The target is an S1 RNA-binding domain-containing protein from Streptomyces qinzhouensis, or possibly one domain of it: MPPPLTPRVMAVTTEPQSSEALKHFLNTLRAGEVRTGCVIRVEDREALVELDGFPGPGKALGRIPRGDLTRKAIGHPSEAVSVGQQLTFEVIAVD

The starting binder is a nanobody: QVQLQESGGGLVQPGGSLRLSCIASGRTFSIRSMGWFRQVPGKERTFVSGIRWSGGSTYYVNSVKGRFTISRDRAKNTVYLQMNSLKPEDTAVYYCAASLKLSEDTYWGQGTQVTVSS

Computed backbone of the complex, before any changes:
């Protein structure tokens, strides 16, 4: 059984050209809030997650830098997370 | 695939209440989130409220907080929107929406008219 997830610090950013519906959803976020989401892509320096709770078109995306994914020293985010993985994380900013 | 069917819209005076329901059928165990959007003629559909299907966390736009309550009954595959203290600016067609796990598609109901007028 994996250890319980510690809330993680991440920057949540809006996509350019977000729809009004998506912008309204993202305006519900507050810094310090614990949210959940699913990893949709693992990039060289960060993981992209889709936040839960928006059932409409488009994706409410957040980015978790490599250094915020785990307490272990890692070289690449794929050492900590995989596409499809459900995460619990703390919202630190909404752009 | 998921099919959504709304009910509960109507005409109500300012300050009144309505309860919307949306029943999901089909691949309902794959539902990731459900929610409500609304649309006035000539404008884009806008987010009103959403709920994470597992766990039940709820989300609202600021203009409806304290007045609207979203809830779900997983046994009935139904999401509800209790709308209290209705205002004329709440007049719109309300749409139920669902997203599924690992899918880019959004599923919509047919819409139900809510009219708040004297």
């Amino acid at each position: 059984m994996p250890p319980p997830l510690t809330p993680r610090v991440m920057a949540v950013t809006t996509e350019p050209q977000s729809s009004e519906a998506l912008k309204h959803f993202l305006n519900t976020l507050r810094a310090g809030e614990v949210r959940t989401g699913c990893v949709i892509r693992v990039e060289d320096r960060e993981a992209l997650v889709e936040l839960d709770g928006f059932p409409g078109p488009g994706k409410a995306l957040g980015r978790i830098p490599r250094g915020d994914l785990t307490r272990k020293a890692i070289g690449h985010p794929s050492e900590a997370v995989s596409v499809g993985q459900q995460l619990t994380f703390e919202v630190i900013a909404v752009d | 695939q998921v099919q959504l069917q709304e009910s509960g819209g109507g005409l109500v005076q300012p300050g009144g209440s309505l309860r919307l329901s949306c029943i999901a059928s089909g691949r309902t165990f794959s539902i990731r989130s459900m929610g409500w959007f609304r649309q006035v003629p000539g404008k884009e559909r806008t987010f009103v409220s959403g709920i994470r299907w597992s766990g039940g966390s709820t989300y609202y736009v600021n203009s409806v907080k304290g007045r609207f309550t979203i809830s779900r009954d997983r046994a009935k595959n139904t999401v509800y929107l209790q709308m209290n203290s209705l205002k004329p600016e709440d007049t719109a067609v309300y749409y139920c929406a669902a997203s599924l796990k690992l899918s880019e598609d959004t599923y919509w109901g047919q819409g139900t008219q809510v009219t708040v007028s004297s």

The site includes a helix carrying the target's Ala21, His24 and Phe25, the acidic pair Glu50 and Asp52, and a loop rich in glycine and proline that continues to Lys59. The nanobody's framework residues Phe37, Phe47 and Trp108 cover the helix and loop, while its three binding loops, CDR1 to CDR3, add packing and salt bridges. Numbering runs sequentially along each chain, not by an antibody scheme, and mutations are always in the binder. All structures and binding effects here are inferred by computation, not measured. The starting design is the first running best.

What happens with serine in place of Gly35, in CDR1?

Prediction: The variant ranks lower. Gly35 only grazes the target's Pro55, and with serine the binder has no reliable placement. Glycine has no side chain, so even a small addition may crowd the target loop.

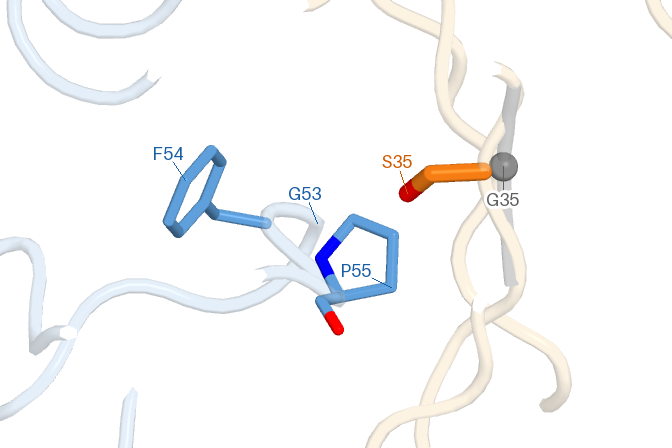
Serine in place of Gly35 is overlaid on the earlier pose near target Gly53, Phe54 and Pro55, with the old residue gray, the new one orange and the target blue. In every panel, a dashed line is a polar contact in that particular model; a bond that most other predictions lack is treated as absent in the text.

How does histidine in place of Arg52, in CDR2, fare?

Prediction: Predicted binding is essentially unchanged, and the running best stays. Arginine's salt bridge to the target's Asp52 becomes a hydrogen bond, while binder Ser33 gains contacts with target Gly53 and Pro55. A positive charge therefore seems dispensable here.

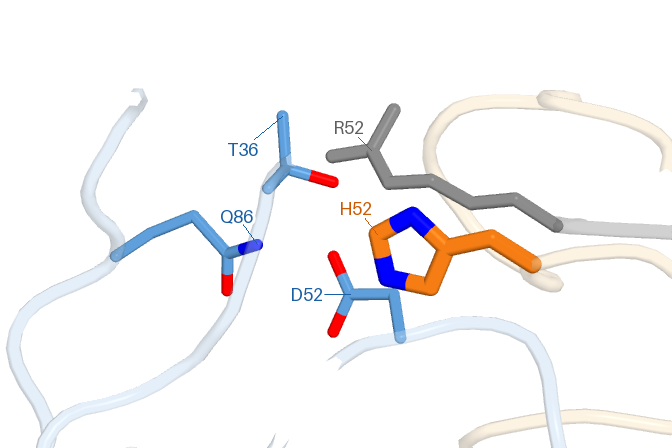
Histidine in place of Arg52 is shown with target Thr36, Asp52 and Gln86.

What if serine in place of Gly35 comes with valine in place of Ile51, in CDR2?

Prediction: The pair is expected to hurt. The original residues lightly touch target Pro55 and Gly53, respectively, and the variant cannot be placed with confidence. Shortening position 51 does not rescue the serine.

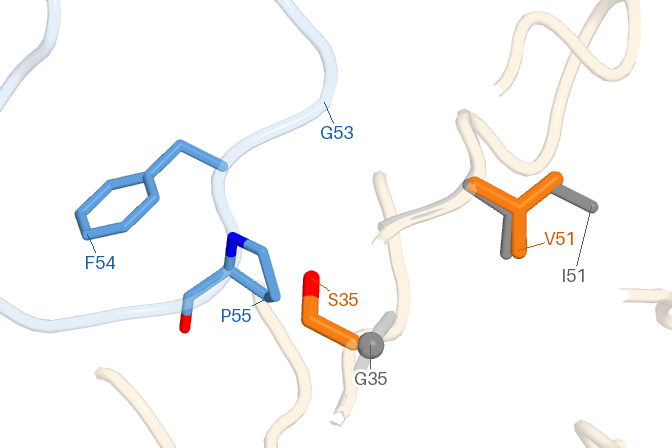
Serine in place of Gly35 and valine in place of Ile51 are overlaid on the earlier pose near target Gly53 to Pro55.

What does leucine in place of Ala97, in CDR3, do?

Prediction: Predicted binding is weaker. Alanine's methyl group rests against the target's Pro55, whereas leucine yields no dependable complex. Its branched side chain may fit poorly against the loop as it currently lies.

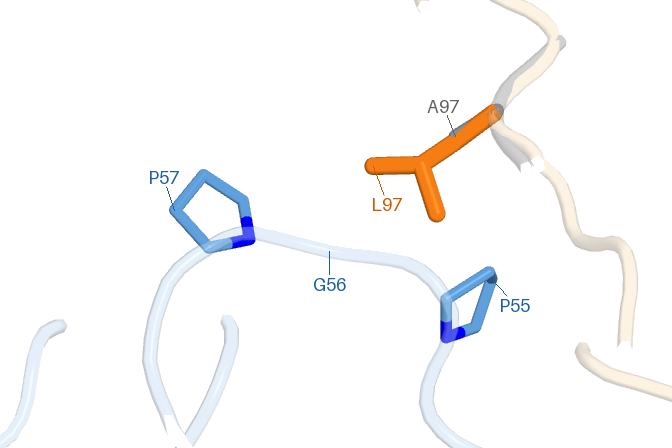
Leucine in place of Ala97 is overlaid on the earlier pose beside target Pro55, Gly56 and Pro57.

And isoleucine in place of Ala97 with leucine in place of Ser99, both in CDR3?

Prediction: This variant ranks lower. Both original residues lie against the target's Pro55, and their replacements leave the binding arrangement uncertain. Adding hydrophobic bulk near a proline does not guarantee good packing, though neither mutation can be blamed alone.

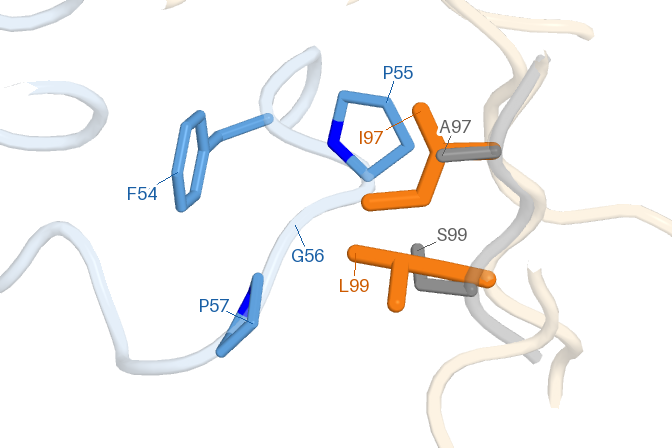
Isoleucine in place of Ala97 and leucine in place of Ser99 are overlaid on the earlier pose near target Phe54 to Pro57.

What follows from asparagine in place of Arg52 and isoleucine in place of Glu104, in CDR3?

Prediction: Predicted binding is reduced. The mutations remove the charges that pair with target Asp52 and Lys59. No trustworthy pose emerges, so the contacts cannot show whether the lost charges or the new side chains are responsible.

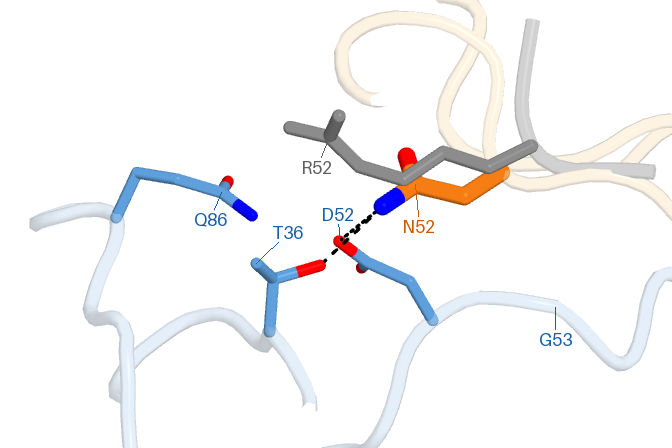
Asparagine in place of Arg52 is shown with target Thr36, Asp52, Gly53 and Gln86.

What about arginine in place of Ser99?

Prediction: The modelled interface improves, and this variant becomes the running best. Arginine keeps serine's packing against target Pro55 and adds a salt bridge to target Glu50, plus hydrogen bonds to the backbone of target Gly56 and Gly58. Its long reach and several hydrogen-bond donors probably suit a glycine-rich loop beside an acid. Binder Arg32 gives up a hydrogen bond to the backbone of target Leu51.

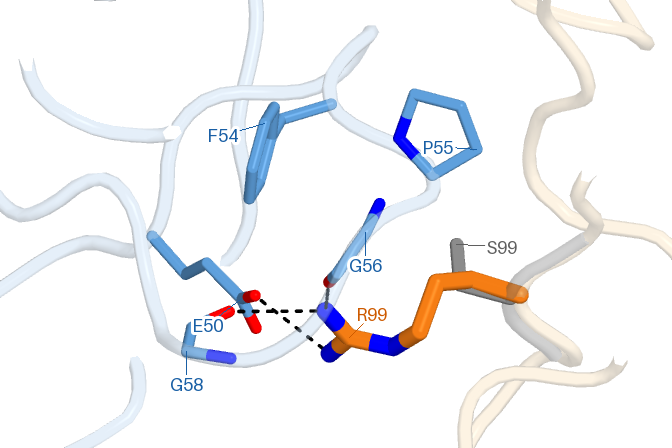
Arginine in place of Ser99 is shown with target Glu50, Pro55, Gly56 and Gly58.

How do alanine in place of Ser33, in CDR1, and threonine in place of Arg52 fare?

Prediction: The variant ranks far higher, and both mutations join Arg99 in the running best. Alanine packs against target Pro55 as well as Gly53, which serine already touches. Threonine still meets target Asp52, without a salt bridge. Binder Phe47 gains target Pro55 and binder Tyr59 gains target Leu29, while framework contacts with target Glu20 and His24 are lost. The smaller side chains may let the loop settle closer, but their separate contributions are unknown.

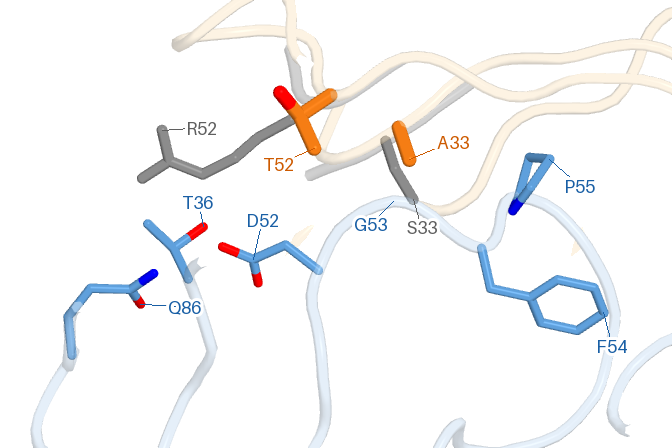
Alanine in place of Ser33 and threonine in place of Arg52 are shown with target Asp52, Gly53 and Pro55.

What happens with glutamate in place of Arg32, in CDR1, and serine in place of Thr106, in CDR3?

Prediction: Predicted binding is much weaker. Arg32 forms salt bridges with the target's Glu50 and Asp52, and glutamate puts a negative charge beside both. Serine preserves threonine's contacts with target Gly56 and Pro57 and adds a hydrogen bond to the backbone of target Pro55, so charge repulsion is the likelier cause.

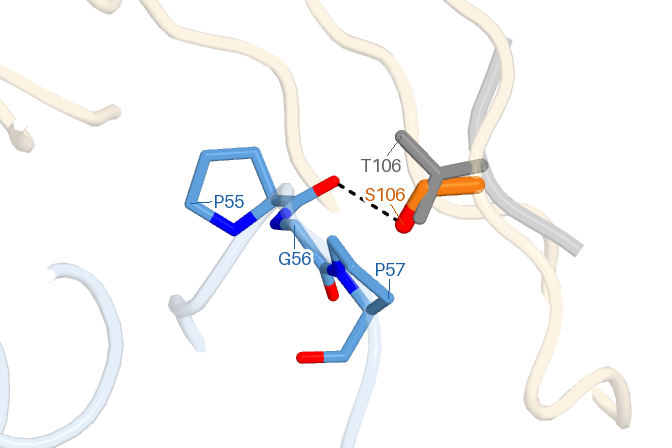
Serine in place of Thr106 is shown with target Pro55, Gly56 and Pro57.

What about serine in place of Ala33 with lysine in place of Thr52?

Prediction: The modelled interface deteriorates. Lysine makes a salt bridge to target Asp52 and a hydrogen bond to target Thr36, and the framework's lost helix contacts return. However, binder residues 33 and 47 lose target Pro55, and binder Tyr59 and Asn62 lose target Leu29 and Arg30, respectively. These contacts appear to be worth more than the restored charge pair.

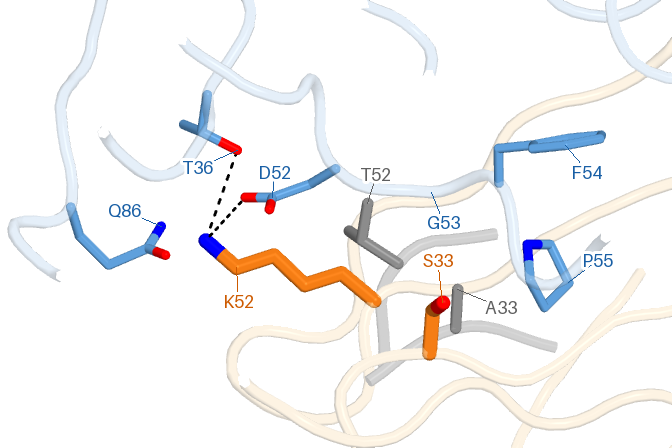
Serine in place of Ala33 and lysine in place of Thr52 are shown with target Thr36, Asp52, Gly53 and Pro55.

What do histidine in place of Gly35 and tyrosine in place of Ala97 do?

Prediction: Together they are expected to hurt greatly. Two tiny residues beside the target's Pro55 become rings, and no convincing complex results. Crowding is plausible, although there are no reliable new contacts to confirm it.

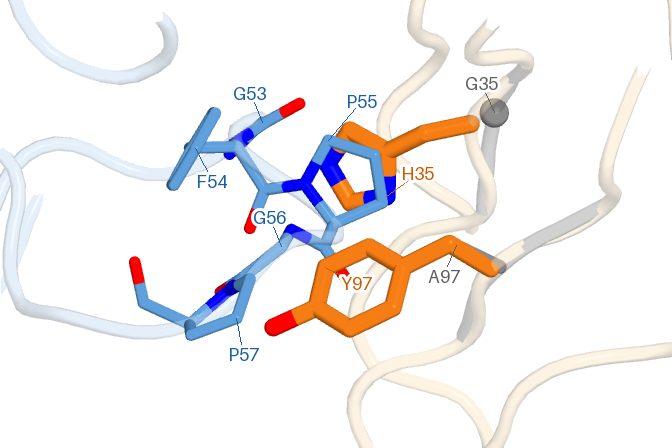
Histidine in place of Gly35 and tyrosine in place of Ala97 are overlaid on the earlier pose near target Gly53 to Pro57.

How does methionine in place of Tyr59, in CDR2, fare with threonine in place of Arg99?

Prediction: Predicted binding is sharply reduced. Methionine retains target Phe25 and Gly53 but loses tyrosine's packing with target Leu29 and Arg35 and its hydrogen bond to the target's Asp52 backbone. Threonine touches target Pro55 and Gly56 without arginine's salt bridge or hydrogen bonds. Both losses may contribute.

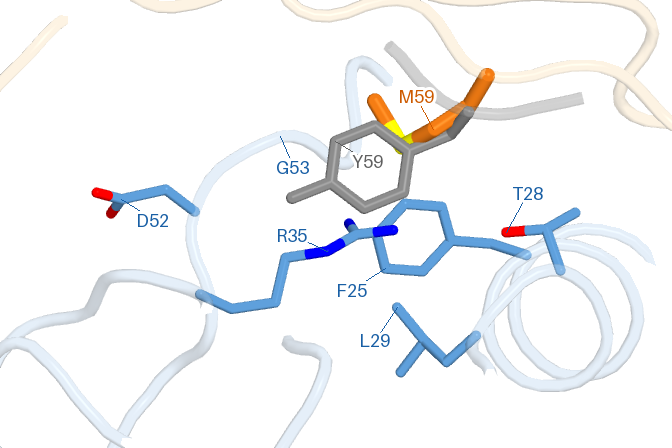
Methionine in place of Tyr59 is shown with target Phe25, Leu29, Arg35, Asp52 and Gly53.

What follows from serine in place of Thr52 and tryptophan in place of Ala97?

Prediction: The variant ranks about level with the running best and is not kept. Position 52 trades target Asp52 for Gly53, and tryptophan spreads across target Pro55, Gly56 and Pro57, where alanine meets only the first. The binder shifts, and its Phe37 loses target Phe54 and Pro55 while gaining Pro57. A large residue can thus fit at 97, apparently through a rearrangement whose gains and losses cancel.

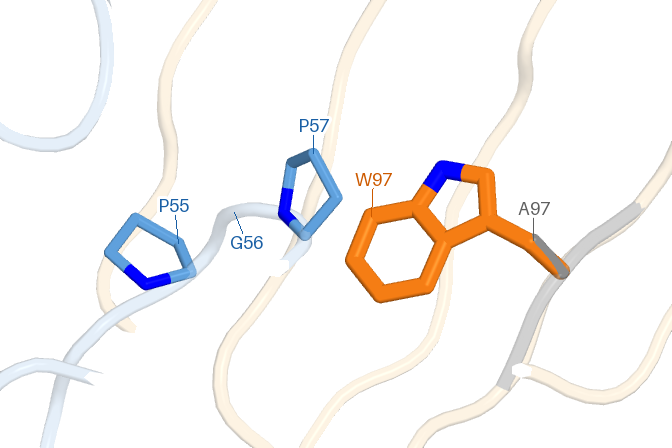
Tryptophan in place of Ala97 is shown with target Pro55 to Pro57, the old binder overlaid on the new pose.

And asparagine in place of Tyr59?

Prediction: Predicted binding is about the same, so tyrosine stays. Asparagine keeps contact with target Phe25 and exchanges tyrosine's other contacts for packing against target Thr28 and hydrogen bonds to target Thr28 and Arg35. These polar bonds may compensate for the missing ring.

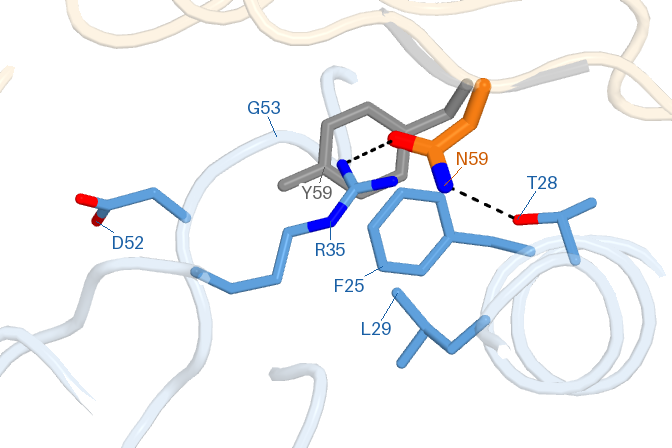
Asparagine in place of Tyr59 is shown with target Phe25, Thr28, Leu29 and Arg35.

What does threonine in place of Ile51 do?

Prediction: It ranks lower. Either residue only brushes the target's Gly53, and the small changes elsewhere look harmless, so the contacts do not explain the result. Isoleucine may instead support the nanobody's own fold.

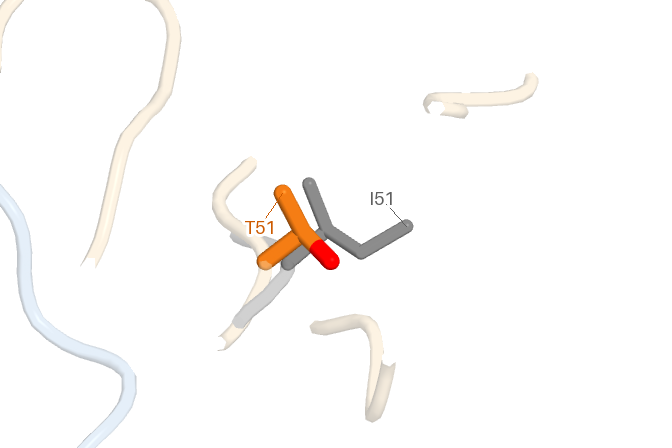
Threonine in place of Ile51 is shown with no target residue near enough to draw.

What happens with asparagine in place of Gly35 and glycine in place of Ser57, in CDR2?

Prediction: The modelled interface deteriorates. The binder adopts a different pose, in which asparagine hydrogen-bonds to the backbone of target Pro55 and the faint contact of position 57 moves from target Arg35 to Pro55. One new bond seemingly cannot make up for the disturbed arrangement, which either mutation could cause.

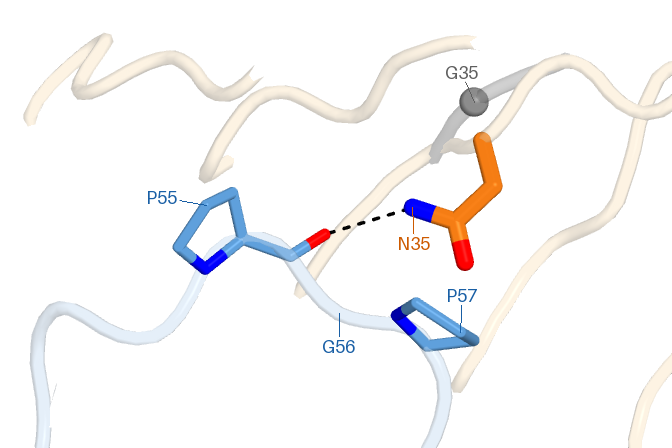
Asparagine in place of Gly35 is shown with target Pro55 to Pro57, the old binder overlaid on the new pose.

How do aspartate in place of Gly55, in CDR2, and glycine in place of Glu104 fare?

Prediction: Predicted binding is stronger, and both mutations enter the running best. Aspartate lightly touches target Thr36, where glycine has no lasting contact, and position 104 loses its salt bridge to target Lys59. Binder Tyr59 gains a hydrogen bond to target Arg35, binder Thr52 leaves target Asp52, and binder Lys65 no longer sits near the like charge of target Arg30. The benefit may be indirect and cannot be assigned to either mutation.

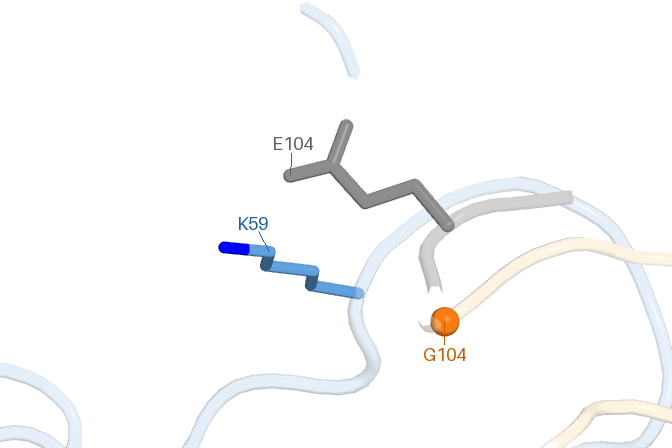
Glycine in place of Glu104 is shown with target Lys59.

The overall best design carries Ala33, Thr52, Asp55, Arg99 and Gly104, ranks far higher than the start and has a confidently predicted interface: QVQLQESGGGLVQPGGSLRLSCIASGRTFSIRAMGWFRQVPGKERTFVSGITWSDGSTYYVNSVKGRFTISRDRAKNTVYLQMNSLKPEDTAVYYCAARLKLSGDTYWGQGTQVTVSS

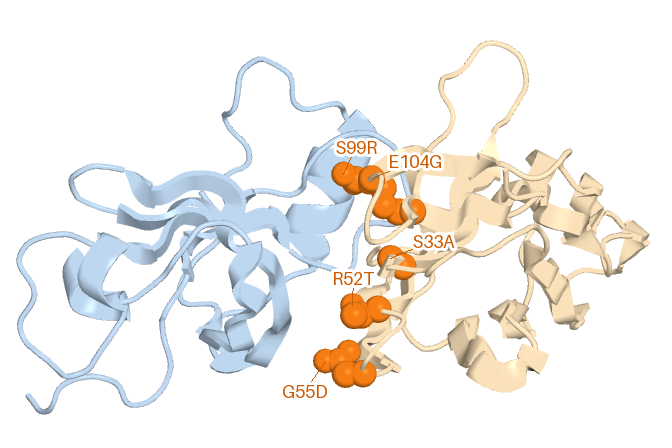
The whole final complex shows the target in pale blue and the binder in pale orange, with the side chains that differ from the start as orange spheres.

The predictions favor a binder that meets the target's acidic pair with arginines: Arg32 reaches target Glu50 and Asp52, while Arg99 links target Glu50 to the loop backbone. Binder Phe37, Phe47 and Trp108 supply aromatic packing over the helix and loop, although no variant tests them, and binder Thr106 hydrogen-bonds to the loop. Binder position 59 suits a side chain that can both pack and hydrogen-bond near target Phe25 and Arg35, either tyrosine or asparagine.

Around the target's Gly53 and Pro55, the predictions favor small binder residues: Ala33 together with Thr52, glycine at 35, and alanine at 97, where tryptophan alongside Ser52 only breaks even. They also favor keeping binder Ile51 and pairing Asp55 with Gly104. They argue against a negative charge at binder position 32, a side chain at 35, branched hydrophobic residues at 97, and preserving salt bridges at 52 or 104 for their own sake.